Biochemist: We have a nanobody against a MerR family transcriptional regulator from Pedobacter, possibly just one domain of it.

The target: MENENLVLIAKFCLHYGVEPSFISALHDFGLISRLEIYQEHYLSVDDIRDVERMARLHYDLGINLEGIDAIATLLKQIDVLQQELMVAKNGLISFAPPAAGDDHNQINP

The starting nanobody: QVQLAESGGGLVQAGGSLRLSCAASGRNFGTYLMGWFRQAPGKERDFVAGITAILGNTYYADSVKGRFTITRDNYKNTLYLQMDSLKPEDTAVYYCKGNSVKPFSGRKYDVWGQGTLVTVSS

In silico complex, binder last:
Amino acid sequence: MENENLVLIAKFCLHYGVEPSFISALHDFGLISRLEIYQEHYLSVDDIRDVERMARLHYDLGINLEGIDAIATLLKQIDVLQQELMVAKNGLISFAPPAAGDDHNQINP
Amino acid sequence: QVQLAESGGGLVQAGGSLRLSCAASGRNFGTYLMGWFRQAPGKERDFVAGITAILGNTYYADSVKGRFTITRDNYKNTLYLQMDSLKPEDTAVYYCKGNSVKPFSGRKYDVWGQGTLVTVSS
Repeated sequence: MENENLVLIAKFCLHYGVEPSFISALHDFGLISRLEIYQEHYLSVDDIRDVERMARLHYDLGINLEGIDAIATLLKQIDVLQQELMVAKNGLISFAPPAAGDDHNQINP
Repeated sequence: QVQLAESGGGLVQAGGSLRLSCAASGRNFGTYLMGWFRQAPGKERDFVAGITAILGNTYYADSVKGRFTITRDNYKNTLYLQMDSLKPEDTAVYYCKGNSVKPFSGRKYDVWGQGTLVTVSS
């Protein structure tokens, strides 16, 4: 329903001082998703925080895409492991489709 | 993100066996909590089996426990479902599902395959 919260990639790049080639490289590397509407490319507002943080790693700290990918992978592994330990400790399982569950606010932990 | 494609469905006689595969393309398959779901005609999509990403714990719906086995191979980026002692009520379209998180925001997301049909004749 709120999928119309999109940011044109060209406008994002101008505003944040990010090269369009960097956004393309992130997409080609599989670190972000892009939306194409009328031959223009957009980011979801939901992805802006991830893109901003990757840009800071690259532009401010000089980390290359391989390093950003390693950091992203490790952060995913930590979060996933924390969730799996919570499930093992508390018996909570979220394999069920979201529409079938009775759990309020199951979108975020 | 990964993209998922199921295979191995088909027609099998009751009491028979079938092995479904779910091939993942893309990066970081090993961070996905993976599962199998099924949808019989006119019914809701039901959980069948799941396997966690790191610890490898497995979970099964009561209706398939002891008959079905979920496994994953992170080197081949493939999820499997071994289905033994099949019954006509196992007839459904079987879907592969993965769950993961965005690396910096922590936002959870799902990916689904297109499904593969399993028909169990009596």

How does it sit?

Structural biologist: The structures and every effect on binding come from computation, not experiment. Numbering sequentially along each chain, CDR3 sets F104 among the target's helices, while K102, S105 and R107 engage target aspartates. CDR2 hydrogen-bonds to the target's E84, CDR1's R27 pairs with its D69, and framework aromatics rest against its F95.

Biochemist: Should I worry about A53→G in CDR2?

Structural biologist: Yes, binding is predicted to worsen. A53 makes a backbone hydrogen bond to the target's E84, and the variant has no reliable pose. Glycine could make that bond too, so added flexibility may be the cost.

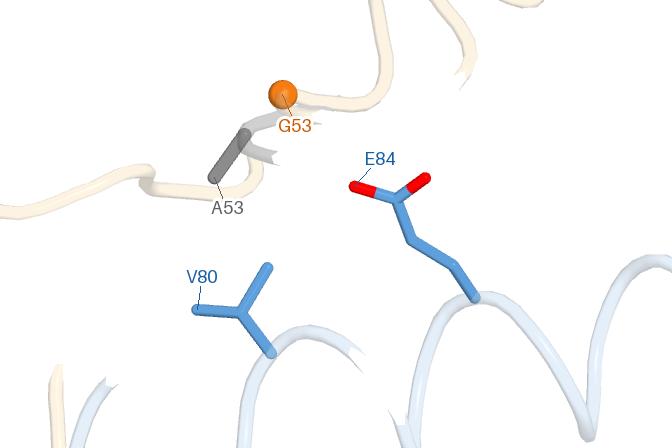
A53→G near target V80 and E84, with the old side chain gray, the new one orange and target residues blue. The close-ups each come from a single predicted structure, whose polar contacts are dashed; some don't hold up in repeat predictions, and the text doesn't count them.

Biochemist: True or false: L33→I in CDR1 with F104→P in CDR3 favors binding.

Structural biologist: False; predicted binding is far worse, with no dependable placement. L33 touches the target's F95, and F104 fills a pocket lined by its M54, L57, I71, A72 and L75. Proline lacks both that reach and a backbone NH, though either edit could be responsible.

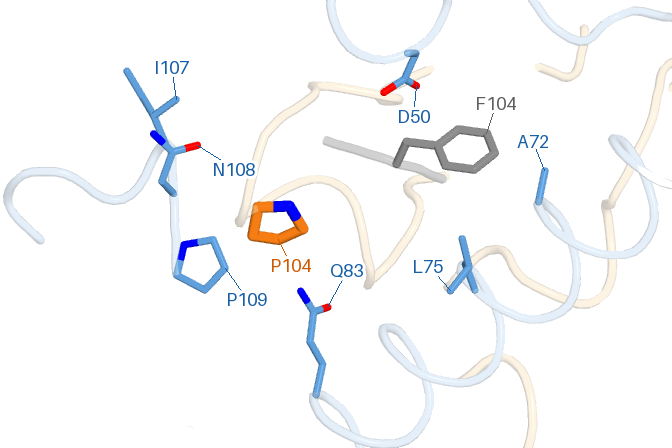
F104→P, overlaid on the earlier pose, with target D50, A72 and L75.

Biochemist: Would you expect K108→I in CDR3 to destabilise the complex?

Structural biologist: Yes, it is likely destabilised, and its pose is uncertain. K108 only grazes the target's Q83, so its contacts don't explain this.

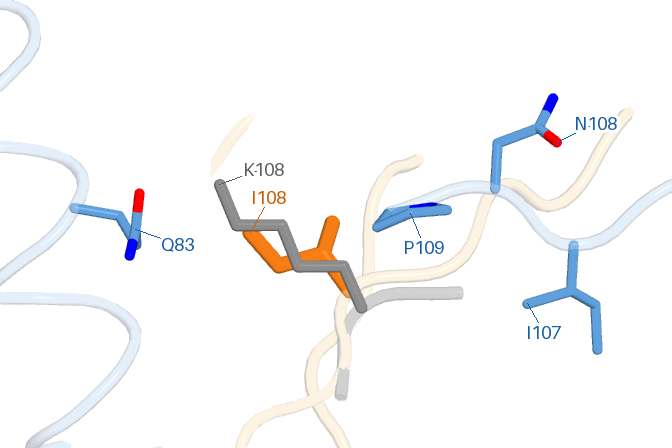
K108→I near the target's Q83 and its C-terminal residues.

Biochemist: Could S105→G in CDR3 wreck binding?

Structural biologist: Yes, predicted binding drops sharply, and no convincing pose emerges. S105 hydrogen-bonds to the target's D50 through both backbone and hydroxyl. Glycine removes the hydroxyl and probably loosens the loop.

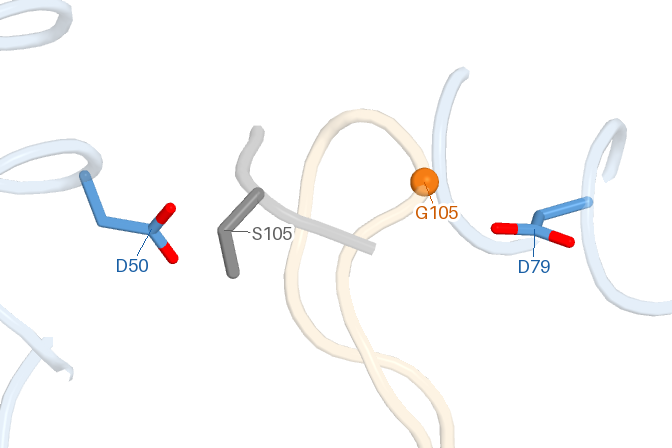
S105→G, overlaid on the earlier pose, with target D50 and D79.

Biochemist: True or false: F104→K helps.

Structural biologist: False; it is predicted to weaken binding, leaving the placement unresolved. The target pocket around F104 is largely hydrophobic, and burying a charge there in place of a ring is presumably costly.

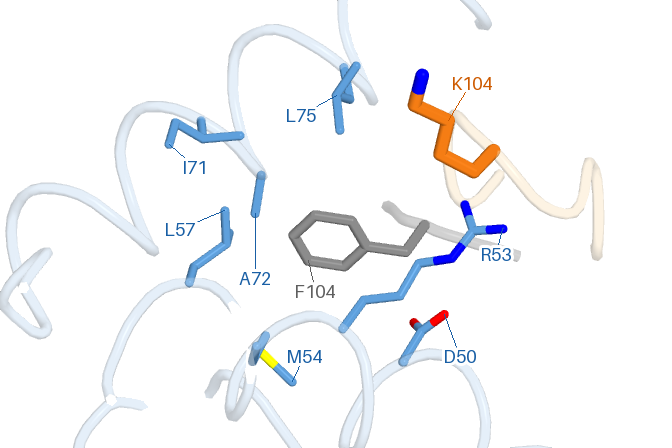
F104→K, overlaid on the earlier pose, with target M54, L57, I71 and L75.

Biochemist: Would T52→R in CDR2 destabilise the complex?

Structural biologist: No, it is likely stabilised, and this becomes the baseline. Threonine just rests against the target's E84; arginine adds a salt bridge to it and reaches V87. The pose also shifts: binder F29 meets target T73, and Y32 meets V80 and Q83, while T31 leaves K76, and L33 and F47 leave F95. The new charge pair plausibly helps, alongside that rearrangement.

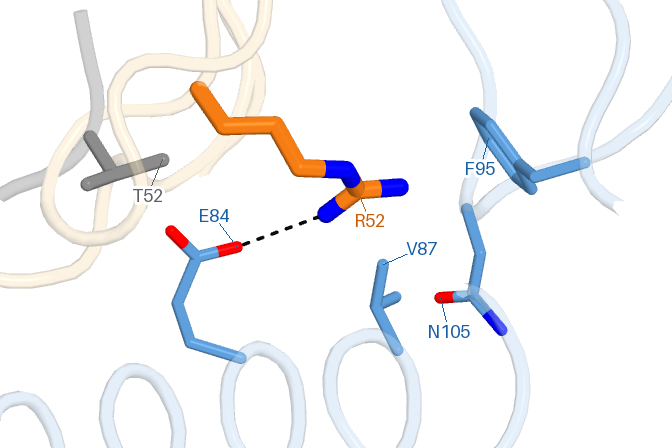
T52→R with target E84, V87 and F95.

Biochemist: Should S105→F with R107→H in CDR3 worry me?

Structural biologist: Yes, predicted binding is much weaker, without a trustworthy pose. Phenylalanine has no hydroxyl for the target's D50, and mostly neutral histidine is a poor substitute in R107's salt bridge to D46. Their effects can't be separated here.

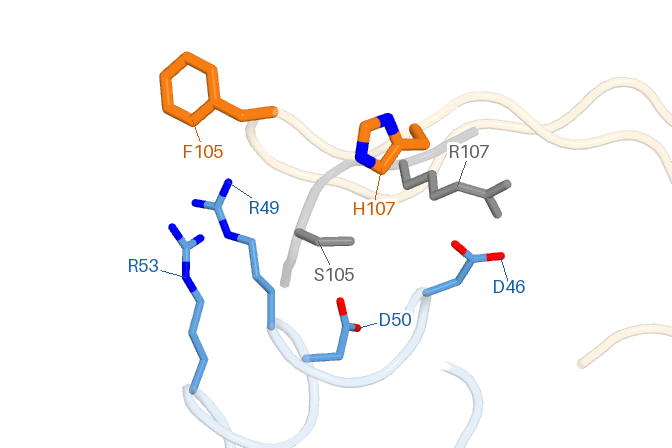
S105→F and R107→H, overlaid on the earlier pose, with target D46, R49 and D50.

Biochemist: True or false: K108→R favors binding.

Structural biologist: True, by prediction, and it is carried forward. Lysine merely brushes the target's D79 and Q83, whereas arginine forms a salt bridge with D79 and lies against Q83. Its longer reach and broad charged group probably bridge the gap.

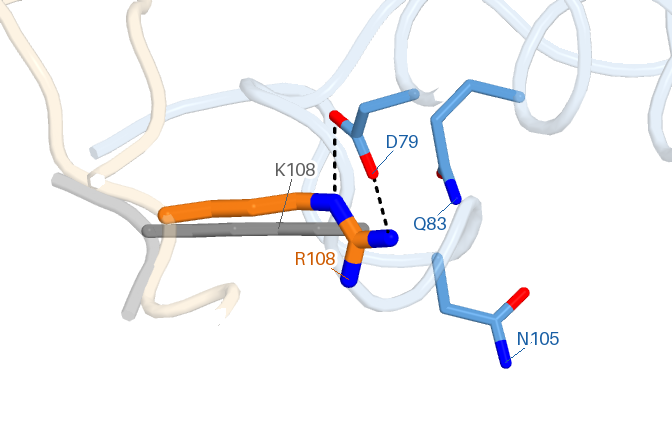
K108→R with target D79 and Q83.

Biochemist: Would you expect F104→W with R107→I to destabilise the complex?

Structural biologist: No, it is likely more stable, and both edits join the baseline. Tryptophan keeps the same pocket contacts and the backbone bond to the target's D50, perhaps filling the space better. Isoleucine still touches target D46 without the salt bridge, and binder K102 now touches D46 too. Neither edit can take the credit alone.

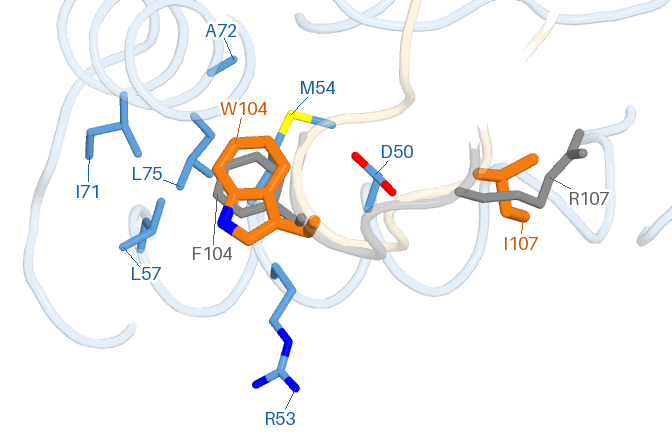
F104→W and R107→I, with target D50, M54, L57, I71 and L75.

Biochemist: Might N28→G in CDR1 with S105→N harm binding?

Structural biologist: Yes, severely, according to the prediction. In the baseline, N28 hydrogen-bonds to the target's D69 and T73, and through its backbone to K76; glycine hardly makes contact. N105 loses serine's bonds to target D50, the pose shifts, and binder K102 and I107 leave D46. Two polar anchors go together, so the blame is unclear.

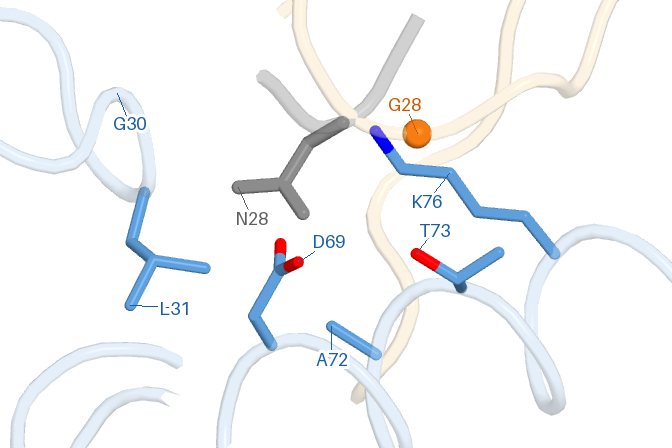
N28→G with target D69, T73 and K76.

Biochemist: True or false: N28→L improves binding.

Structural biologist: False; binding is expected to weaken. Leucine is close to asparagine in size but makes no consistent target contact. That suggests the amide's hydrogen bonds are what hold this position against the target.

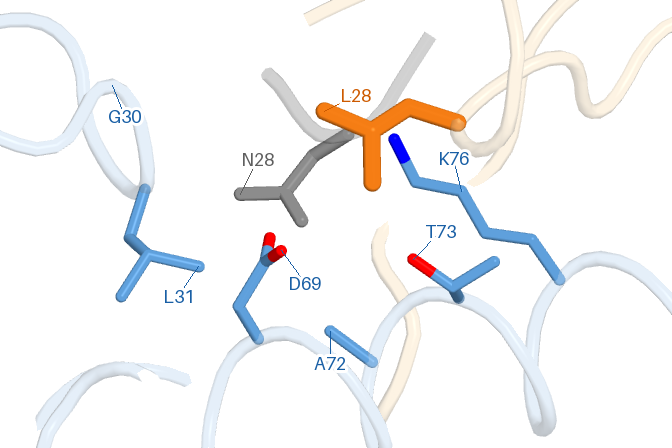
N28→L with target D69, T73 and K76.

Biochemist: Would S105→T destabilise the complex?

Structural biologist: Yes, it likely does. Threonine keeps the contact with the target's R49 and the backbone bond to D50, but loses the side-chain bond, and binder K102 slips off D46. The extra methyl may turn the hydroxyl out of position.

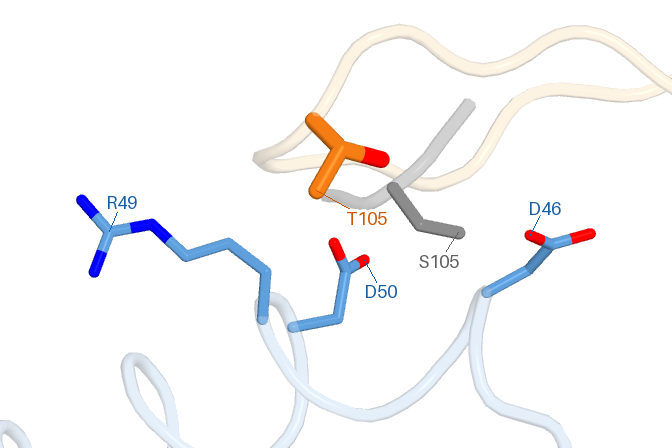
S105→T with target D46, R49 and D50.

Biochemist: Is K102→L in CDR3 a concern?

Structural biologist: Yes, predicted binding declines. Leucine still touches the target's D46 but loses lysine's salt bridge to D47, and binder N28 packs less against target K76. This acidic patch seems to favor a positive charge here.

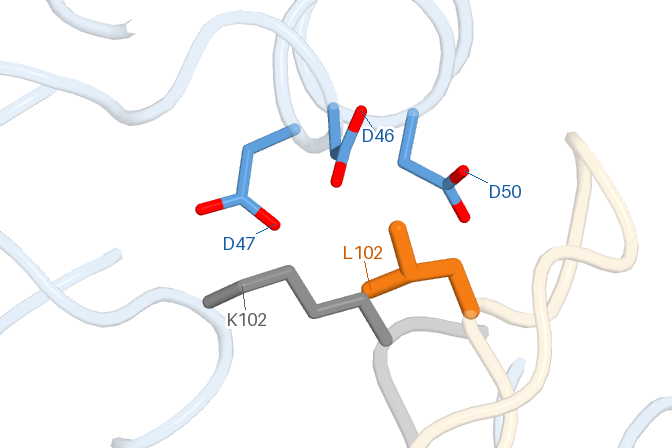
K102→L with target D46, D47 and D50.

Biochemist: True or false: S105→N alone favors binding.

Structural biologist: False; predicted binding falls steeply, even with N28 intact. Asparagine only skims the target's D50 and R53. Neighbouring W104 trades its backbone bond to D50 for one to R53 and reaches target I68, while K102 leaves D46. Polarity alone seems insufficient; serine's size and geometry appear to matter.

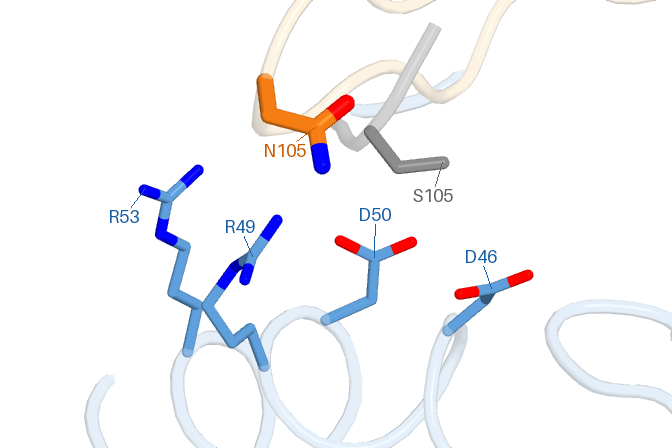
S105→N with target D46, R49, D50 and R53.

Biochemist: Would you expect R52→V with L55→F in CDR2 to destabilise the complex?

Structural biologist: Yes, it is likely much less stable, and has no well-defined pose. Valine can't make the salt bridge to the target's E84. Phenylalanine may be too bulky where L55 nestles against E84, V87 and A88, but neither edit is isolated.

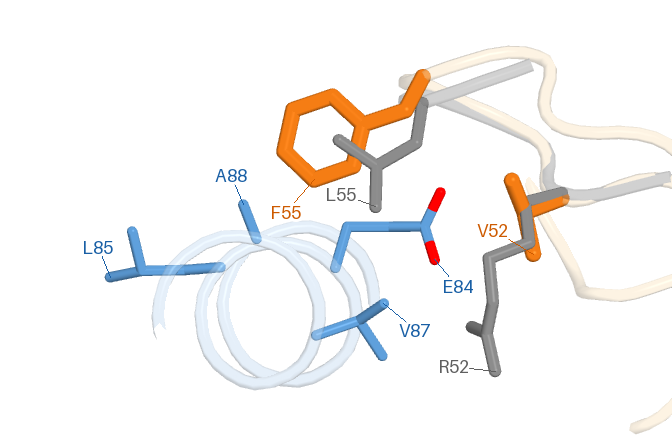
R52→V and L55→F, overlaid on the earlier pose, with target E84, V87 and A88.

Biochemist: Should I worry about the binder's F29→S in CDR1?

Structural biologist: Yes, predicted binding worsens greatly, although both residues only graze the target's K76. Nearby, binder R27 gains contacts with target F29 and G30, and N28 gains a bond to T73's backbone. But N28 loses its packing on K76, and Y32 leaves Q83 and E84. The ring may support CDR1's shape.

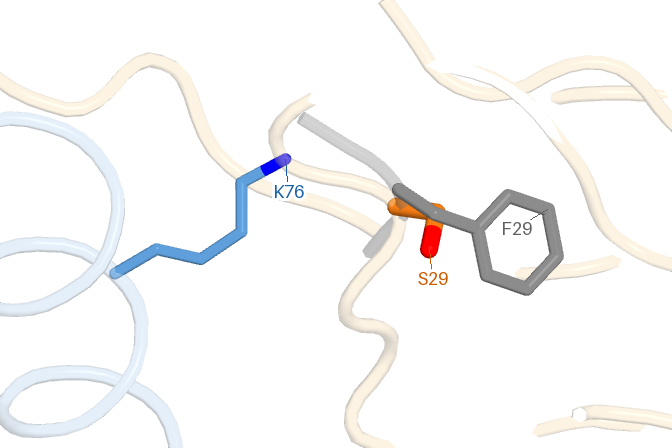
Binder F29→S beside target K76.

Biochemist: True or false: S100→Y in CDR3 favors binding.

Structural biologist: False; it is predicted to be far worse. Serine hydrogen-bonds to the target's K76, while tyrosine finds no stable contact. The pose shifts, bringing binder Y59 onto target F95. The large ring probably can't put its hydroxyl where serine's sits.

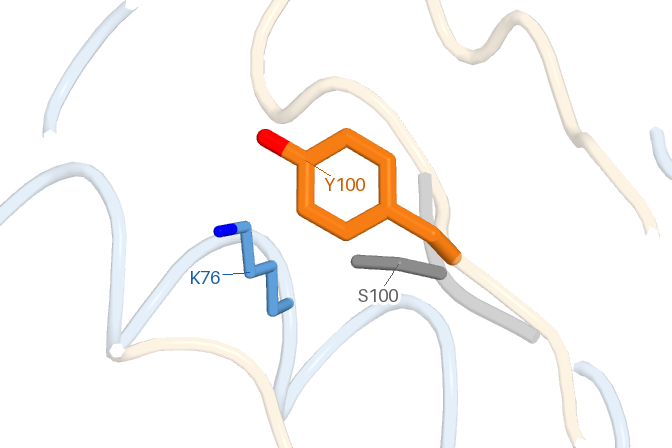
S100→Y beside target K76.

Biochemist: Which design comes out best overall?

Structural biologist: The one carrying T52→R, F104→W, R107→I and K108→R. Its predicted binding is far better than the starting design's, though confidence in the modelled interface is only moderate.

Its sequence: QVQLAESGGGLVQAGGSLRLSCAASGRNFGTYLMGWFRQAPGKERDFVAGIRAILGNTYYADSVKGRFTITRDNYKNTLYLQMDSLKPEDTAVYYCKGNSVKPWSGIRYDVWGQGTLVTVSS

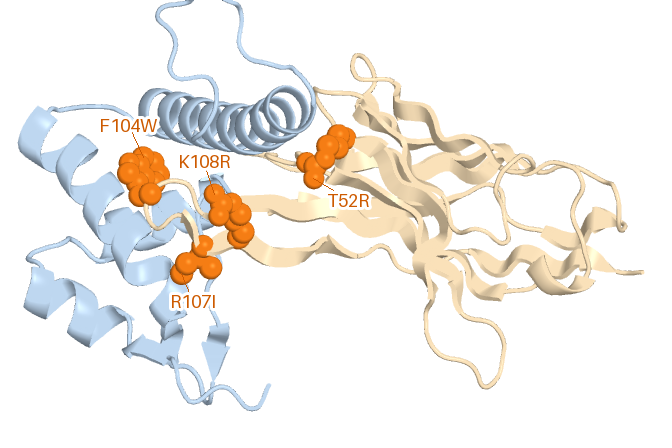
The whole final complex, with the target pale blue, the binder pale orange and the changed side chains as orange spheres.

Biochemist: So what does this target want from a binder?

Structural biologist: The predictions favor a large aromatic at binder position 104, in the target's pocket around M54, L57, I71 and L75, with serine at 105 bonding to D50. They favor positive side chains facing the target's acids: R52 at E84, K102 at D47 and R108 at D79. Position 107 can do without its charge, at least alongside W104. Compact polar residues suit the other anchors, with N28 bonding to target D69 and T73, and S100 to K76. Binder F29 and A53 seem worth keeping, possibly for loop shape.

They disfavor lysine in the pocket, glycine or anything larger than serine at 105, tyrosine at 100, and aliphatic replacements at 28, 102 or 108.